# Minibinder variants against a Cyanidiaceae acyl carrier protein

The target is acyl carrier protein from Cyanidiaceae.

Target sequence: MTLITVARSVARLLRLGKQNSFGFCRRDGVAGSRDWSAEAGSGGSIYLDRNQVLERVLNVVRNFEKVDASKVTPDAHFVKDLALDSLDTVELVMAFEDEFAIEIPDAAAEKILSVADAVEYVANNAHAK

Starting binder: SEDEEELAELAEEAEENEELREEFRRFQELLRRDGGGRRRRRKLIRRFRRIMDRIRAEEAAAS

This is the structural model for those sequences.
């Protein structure tokens, strides 16, 4: 195996790093240079469309009583950007559960701290409606 | 009910200082306003308990 590499010798080592960089330090997707999202292996139809999830999450957040709708962005942090406290965040996660007809475990709910986090969870949830 | 017993325990724990008491008061308003079913109410109580435990732990570490 190393003999083949040697046969391509010095000048071609620079090209090898350029054209066949999936060589064996990156033997998975890097050779294809494919930038997959988390659902690359699940590109199925059982999950909601991520854009629709984002829109529905944004609507839920904008309709939240204590939230300033003008501050709601796809990357807005509930506590830092929307000035919600821990209790408001709990209520908001409960609203997401109602919107998508899912049940979010307490551990996952603690990790949902922004709009992006909510979209990521829901988009990867096969039970979301 | 079991939920009211849990709330009574949280209320007792919340009397340790004004911040905890104010958080519990706001939580009680949330429960009254929510109007959800029994399962939703229990979930709210369970998640609020986690918040209370975290605040109490932070205050103990800060003291």
């Amino acid at each position: 195996m190393t003999l083949i590499t040697v046969a391509r010798s010095v000048a071609r080592l620079l090209r090898l790093g350029k054209q066949n960089s999936f060589g064996f330090c990156r033997r998975d997707g890097v050779a294809g240079s494919r930038d997959w999202s988390a659902e690359a292996g699940s590109g199925g139809s059982i999950y909601l469309d991520r854009n629709q999830v984002l829109e529905r999450v944004l609507n839920v957040v904008r309709n939240f009583e204590k939230v300033d709708a003008s501050k709601v962005t796809p990357d807005a942090h509930f506590v830092k950007d929307l000035a919600l406290d821990s209790l408001d965040t709990v209520e908001l996660v409960m609203a997401f559960e109602d919107e998508f007809a899912i049940e979010i475990p307490d551990a996952a709910a603690e990790k949902i701290l922004s709009v992006a986090d909510a979209v990521e969870y829901v988009a990867n949830n096969a039970h979301a409606k | 009910s079991e939920d009211e017993e849990e709330l009574a325990e949280l209320a007792e724990e919340a009397e340790e200082n004004e911040e905890l008491r104010e958080e519990f008061r706001r939580f009680q308003e949330l429960l009254r306003r929510d109007g959800g079913g029994r399962r939703r109410r229990r979930k709210l109580i369970r998640r609020f308990r986690r918040i209370m435990d975290r605040i109490r732990a932070e205050e103990a570490a800060a003291s």

All structures and outcomes here are computed predictions, and none rests on a binding measurement.

## 1. E23K and D53N

Binder E23, on helix 2, sits near the like-charged target D85, while binder D53, on helix 3, has no lasting target contact. With E23K and D53N, the modelled interaction gets stronger, and this variant becomes the running best.

K23 forms a salt bridge with D85, and N53 stays out of contact. Elsewhere, binder R26 gains packing against target L87 and binder R54 pairs with target E110, while the binder's K43 and R50 lose bridges to target E103 and D106, respectively. Turning repulsion into attraction at D85 is the likeliest benefit, though neither substitution is tested alone.

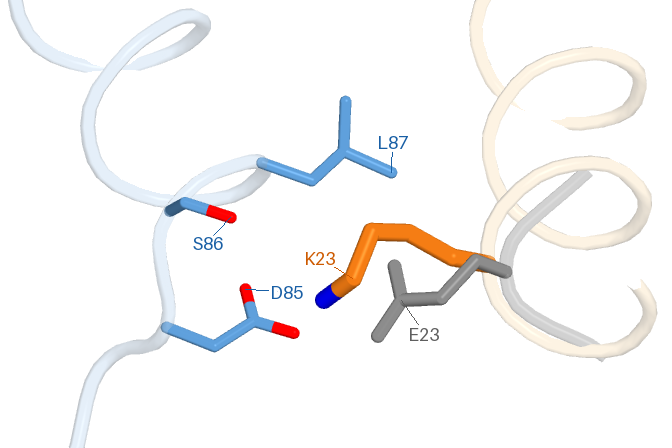
E23K beside target D85, S86 and L87, with the old side chain in gray, the new one in orange and target residues in blue. Dashes in these pictures mark polar contacts in a single prediction; the text follows the consensus of the predictions, so the two can differ.

## 2. K43R and R46L

On binder helix 3, K43 rests on target M94 and pairs with E97, and R46 lies against target D106 in a salt bridge. The predicted effect of K43R with R46L is negative, so both are dropped.

R43 keeps E97 and reaches E103 but leaves M94. L46, which cannot pair with a carboxylate, makes no persistent contact. The losses at D106 and M94 may outweigh the added bridge.

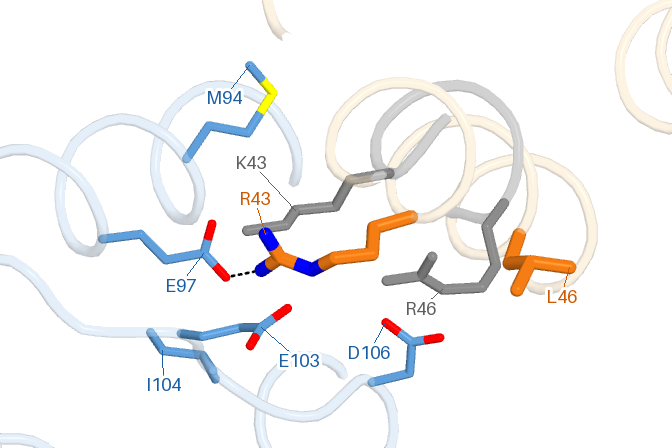
K43R and R46L with target M94, E97, E103, I104 and D106.

## 3. E18P and S63Q

Neither binder E18, in helix 2, nor S63, at the C-terminus, holds a contact with the target. Introducing E18P and S63Q makes the modelled interaction stronger, and both join the running best.

The new residues also stay off the interface, so contacts do not explain the gain. Removing a negative charge could suit this acidic target surface, but that is conjecture.

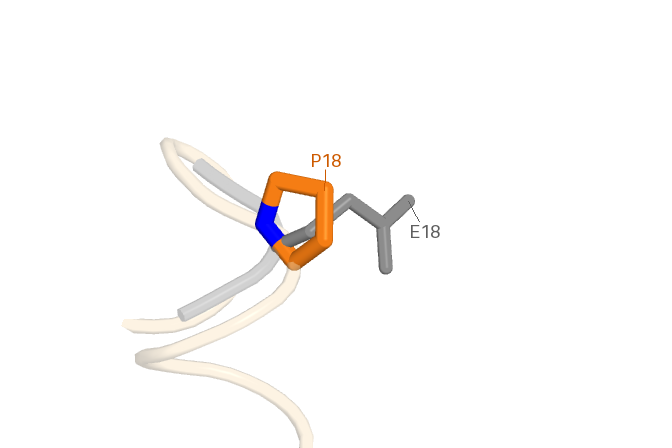
E18P, with no target residue near enough to be drawn.

## 4. R47S and F48Q

Binder R47, on helix 3, lies against target V90, bridges E97 and D106, and hydrogen-bonds to the I104 backbone. Its neighbor F48 only grazes target L87. After R47S and F48Q, the modelled interaction is much weaker, and the running best stands.

The binder can no longer be placed reliably on the target. Serine has neither the reach nor the charge of arginine, a plausible cause, although losing the aromatic F48 might also disturb the binder's own packing.

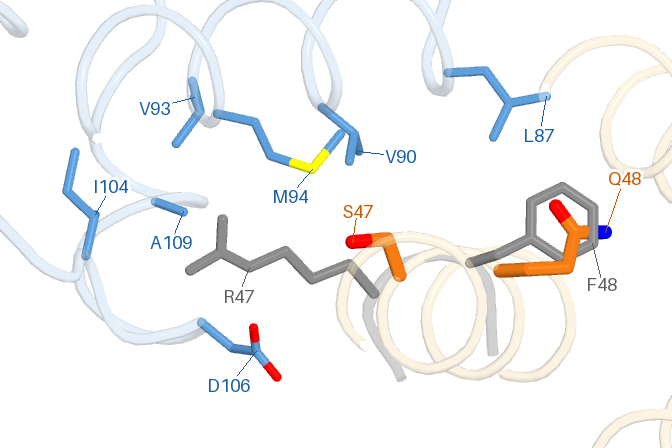
R47S and F48Q near target L87, V90, M94, I104 and D106.

## 5. L30Q and R47D

L30Q replaces a binder helix 2 leucine that leans on target E91. R47D reverses the charge of the binder arginine that links target V90, E97, I104 and D106. The predicted effect is strongly negative, and neither is kept.

No dependable binding position emerges. An aspartate between E97 and D106 would probably be repelled, and the share due to the more polar Q30 is unknown.

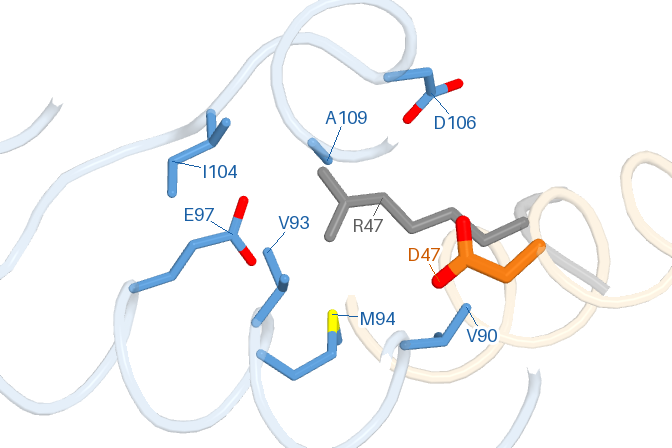
R47D among target V90, E97, I104 and D106, with the variant overlaid on the earlier design's pose.

## 6. R26D and R47Q

Binder R26, on helix 2, pairs with target D85 and D88 and rests on L87, despite the positive K66 nearby. Binder R47 bridges target E97 and D106. Together, R26D and R47Q leave the modelled interaction far weaker, and the variant is set aside.

The binder shifts, and its I51 gains contact with target L87. D26 merely brushes L87. Q47 still meets V90 and hydrogen-bonds to D106, but loses its salt bridges and the I104 backbone bond. Removing positive charge opposite both acidic patches likely explains the drop.

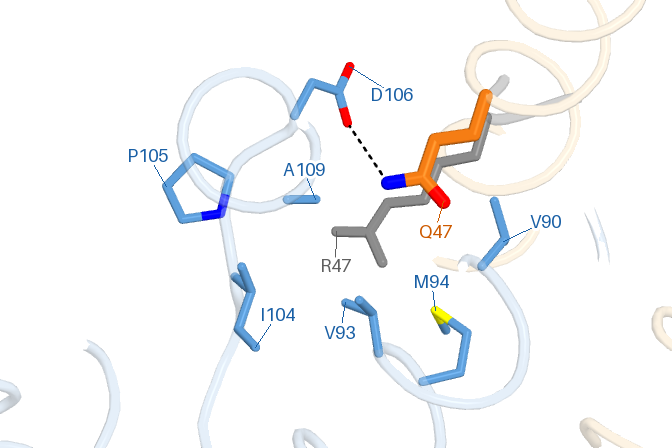
R47Q with target V90, V93, M94, I104 and D106.

## 7. E6A and R56M

Binder E6, in helix 1, and R56, in helix 3, have no regular partners on the target. For E6A with R56M, the predicted effect is negative, leaving the running best unchanged.

Neither new residue engages the target, and the contacts offer no explanation. Removing an acidic residue away from the interface is evidently no guarantee of improvement.

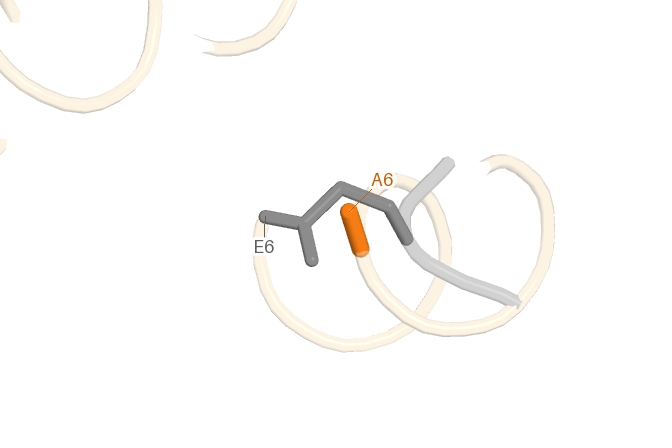
E6A, with no target residue within drawing range.

## 8. K23R and R50Y

Binder K23 pairs with target D85. On helix 3, binder R50 lies across target D106 and E110 and bridges to E110. The modelled interaction gets much weaker with K23R and R50Y, so neither carries forward.

R23 retains D85 and adds a hydrogen bond to S86, and binder K43 regains target E103. Y50 touches and hydrogen-bonds to E110, but gives up the salt bridge and the D106 contact. A neutral ring may suit this acidic spot poorly, though R23 could also contribute.

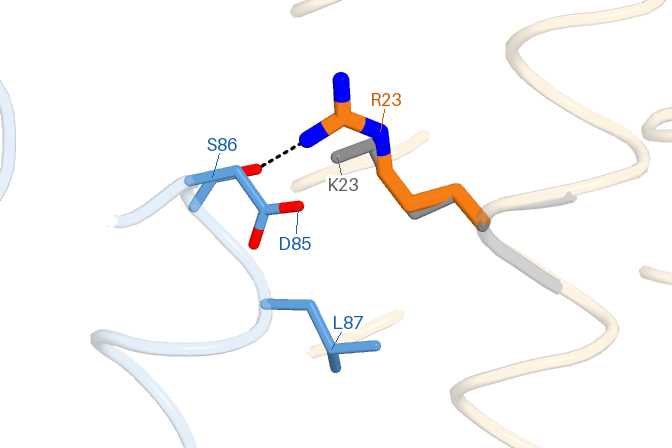
K23R near target D85, S86 and L87, with the old binder overlaid on the new pose.

## 9. K23F and R26K

On binder helix 2, K23 pairs with target D85, and R26 contacts D85, D88 and L87. Combining K23F with R26K has a negative predicted effect, and the running best is retained.

F23 settles against S86 and L87, while K26 keeps only the D85 bridge. The added packing apparently fails to repay the lost charge pairs, and lysine lacks the broad guanidinium group that helps arginine engage several partners.

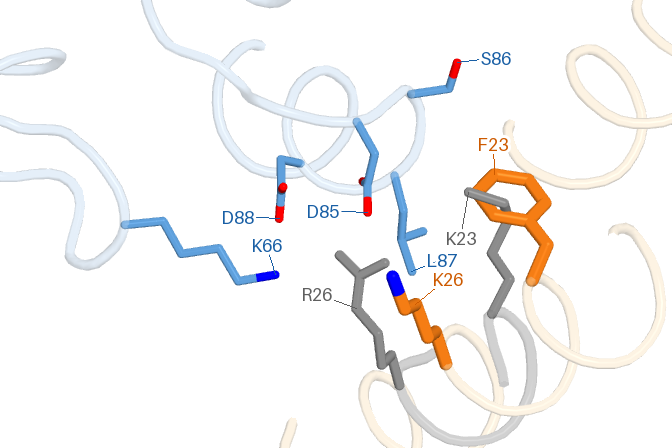
K23F and R26K with target K66, D85, S86, L87 and D88.

## 10. K23S and I51Y

K23S shortens the binder's partner for target D85. I51Y enlarges a binder helix 3 residue that nestles against target S86 and V90. The result is a much weaker modelled interaction, and both are discarded.

S23 loses D85 and scarcely reaches L87. Y51 contacts S86 but not V90, and binder R39 loses its bridge to target E103. The missing charge and a poor fit for the bulky ring may both matter.

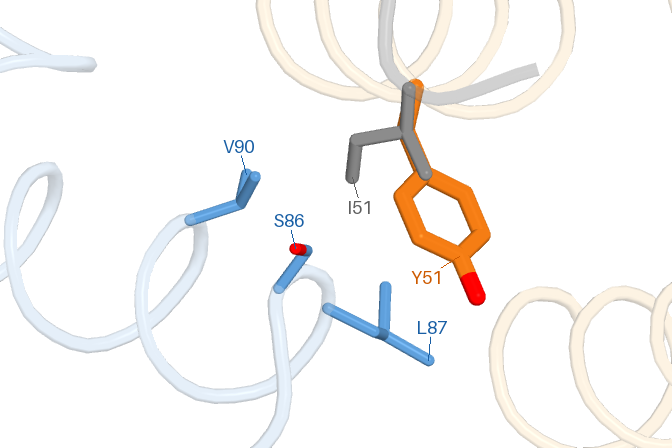
I51Y beside target S86, L87 and V90.

## 11. R47L and I51V

Binder R47 and I51 both rest on target V90, with R47 also bonding to E97, D106 and I104, and I51 touching S86. Under R47L and I51V, the modelled interaction gets weaker, so the running best holds.

L47 lies against V90 and D106 without polar bonds, and the shorter V51 retains only S86. Binder K43 takes over the I104 backbone bond and D106 bridge, and gains packing with E97. This compensation and leucine's nonpolar bulk may explain why the loss is milder than in the earlier variants at position 47.

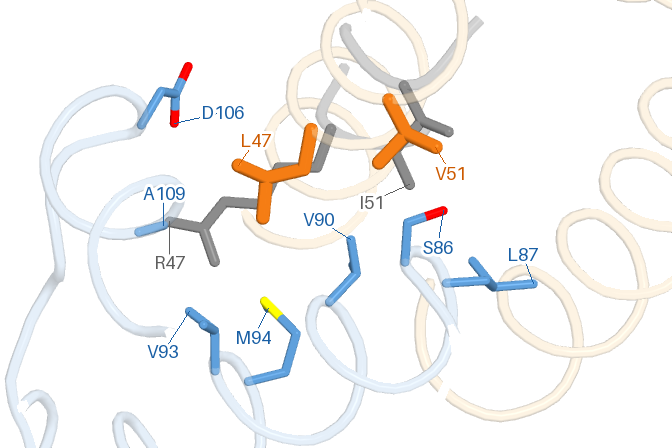
R47L and I51V with target S86, L87, V90 and D106.

## 12. R26A and K43R

Binder R26 engages target D85, D88 and L87, and binder K43 engages target M94 and E97. The predicted effect of R26A plus K43R is negative, and they are not adopted.

A26 hardly touches L87 and has no salt bridges. R43 preserves M94 and E97 and adds packing with E103, while binder I51 picks up target L87. Since position 43 keeps its partners, trimming R26 is the likelier cause.

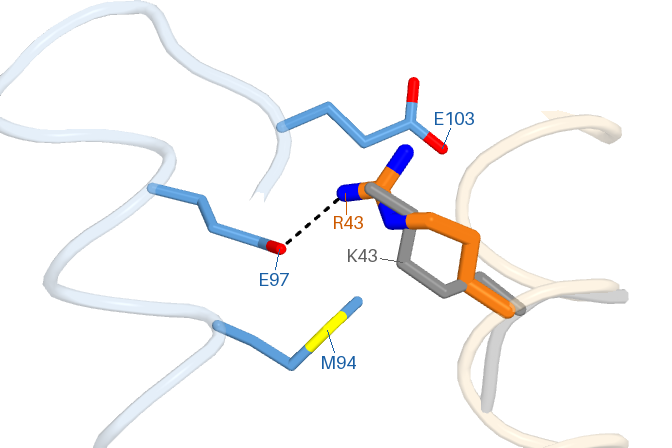
K43R with target M94, E97 and E103.

## 13. K23R and R33Y

On binder helix 2, K23 bridges to target D85 and R33 to target E91. With K23R and R33Y, the predicted effect is strongly negative, and the running best stays.

R23 hydrogen-bonds to S86 but this time misses D85, and Y33 finds no stable partner. The lost charge pairs could account for the decline. Both variants containing R23 fare badly, but each also swaps an arginine for tyrosine, so the causes cannot be separated.

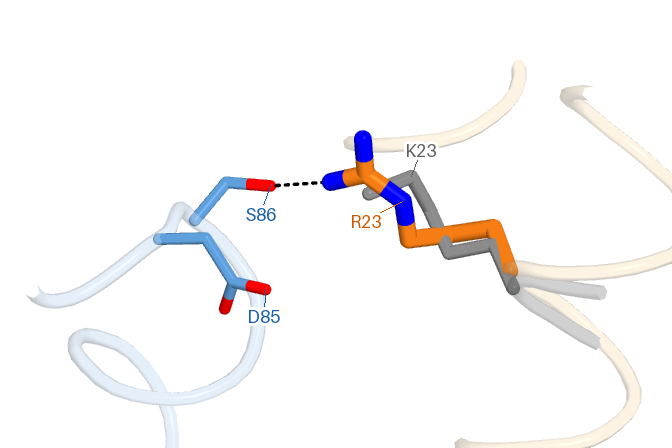
K23R near target D85 and S86, with the old binder superposed on the new pose.

## 14. F27K and K43Q

Binder F27, on helix 2, sits against target L87, while binder K43 contacts target M94 and E97. F27K with K43Q makes the modelled interaction far weaker, and the variant is abandoned.

The binder's placement becomes uncertain. A charged lysine is probably a poor partner for the nonpolar L87, and neutral glutamine cannot form a salt bridge with E97. Either or both could be responsible.

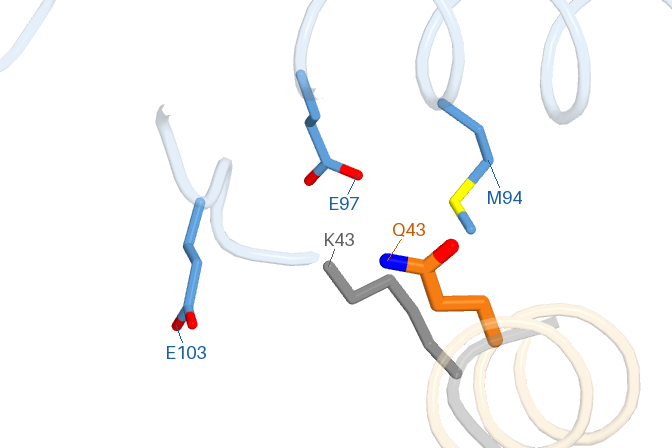
K43Q near target M94, E97 and E103, with the variant superposed on the earlier design's pose.

## 15. E9R and F27M

Binder E9, in helix 1, makes no sustained target contact, and binder F27 covers target L87. For E9R with F27M, the predicted effect is positive, giving a new running best.

M27 keeps the L87 contact, and R9 stays out of the interface. Binder I51 now also reaches L87, and binder K43 packs against target E97. Flexible, nonpolar methionine may let the helices settle more closely, while R9 may improve overall charge complementarity. Neither can be credited alone.

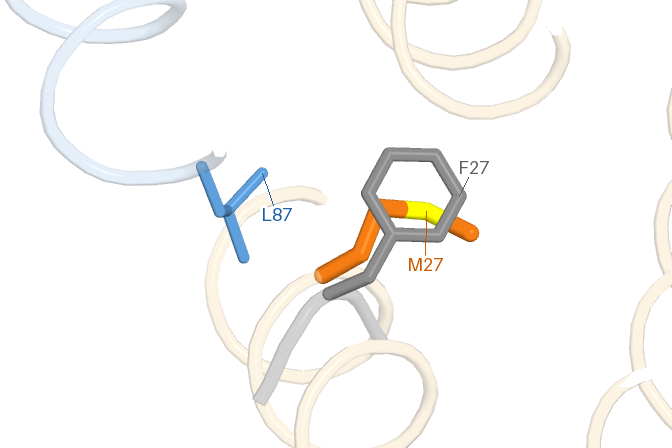
F27M beside target L87.

## 16. R47S and F48V

Binder R47 still connects target V90, E97, I104 and D106, and binder F48 only skims target L87. After R47S and F48V, the modelled interaction gets much weaker, so both are rejected.

Again there is no reliable placement. Keeping position 48 nonpolar does not rescue the S47 design, which points toward the lost arginine, although both S47 variants also remove the F48 ring.

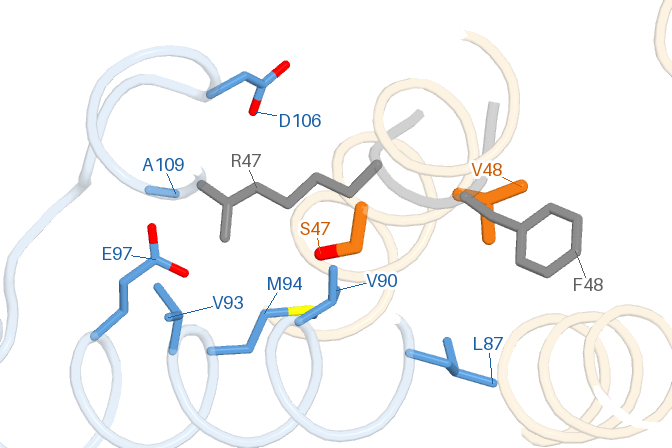
R47S and F48V near target L87, V90, E97 and D106, with the variant overlaid on the earlier design's pose.

## What the predictions favor for this target

The overall best is variant 15, carrying E9R, E18P, E23K, F27M, D53N and S63Q. Its modelled interaction is much stronger than that of the starting binder, and its interface is predicted with confidence.

Final binder: SEDEEELARLAEEAEENPELREKFRRMQELLRRDGGGRRRRRKLIRRFRRIMNRIRAEEAAAQ

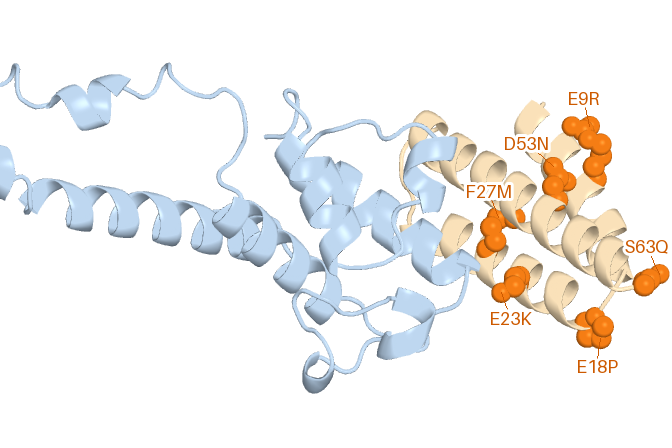
The final complex, with the target in pale blue, the binder in pale orange and side chains that differ from the start as orange spheres.

The predictions favor nonpolar side chains over target L87, V90 and M94, surrounded by long, positive ones for the target's acidic residues. Binder M27, L30 and I51 cover L87, I51 also meets V90, and L44 covers M94.

On binder helix 2, lysine at 23 pairs with target D85, and arginine at 26 reaches D85 and D88. On helix 3, binder R40 pairs with target D98, K43 with E97 and E103, R46 with D106, and R50 and R54 with E110. Binder R47 appears central, combining packing on V90, salt bridges to E97 and D106, and a hydrogen bond to the I104 backbone. Every variant replacing it has a negative predicted effect.

Because substitutions come in pairs, preferences at single positions remain inferences. With that limit, the predictions argue against acidic residues at binder positions 23, 26 and 47, a charge at 27, and a larger or smaller side chain at 51. They also disfavor trading salt-bridging residues for neutral ones, or assuming that lysine and arginine are interchangeable.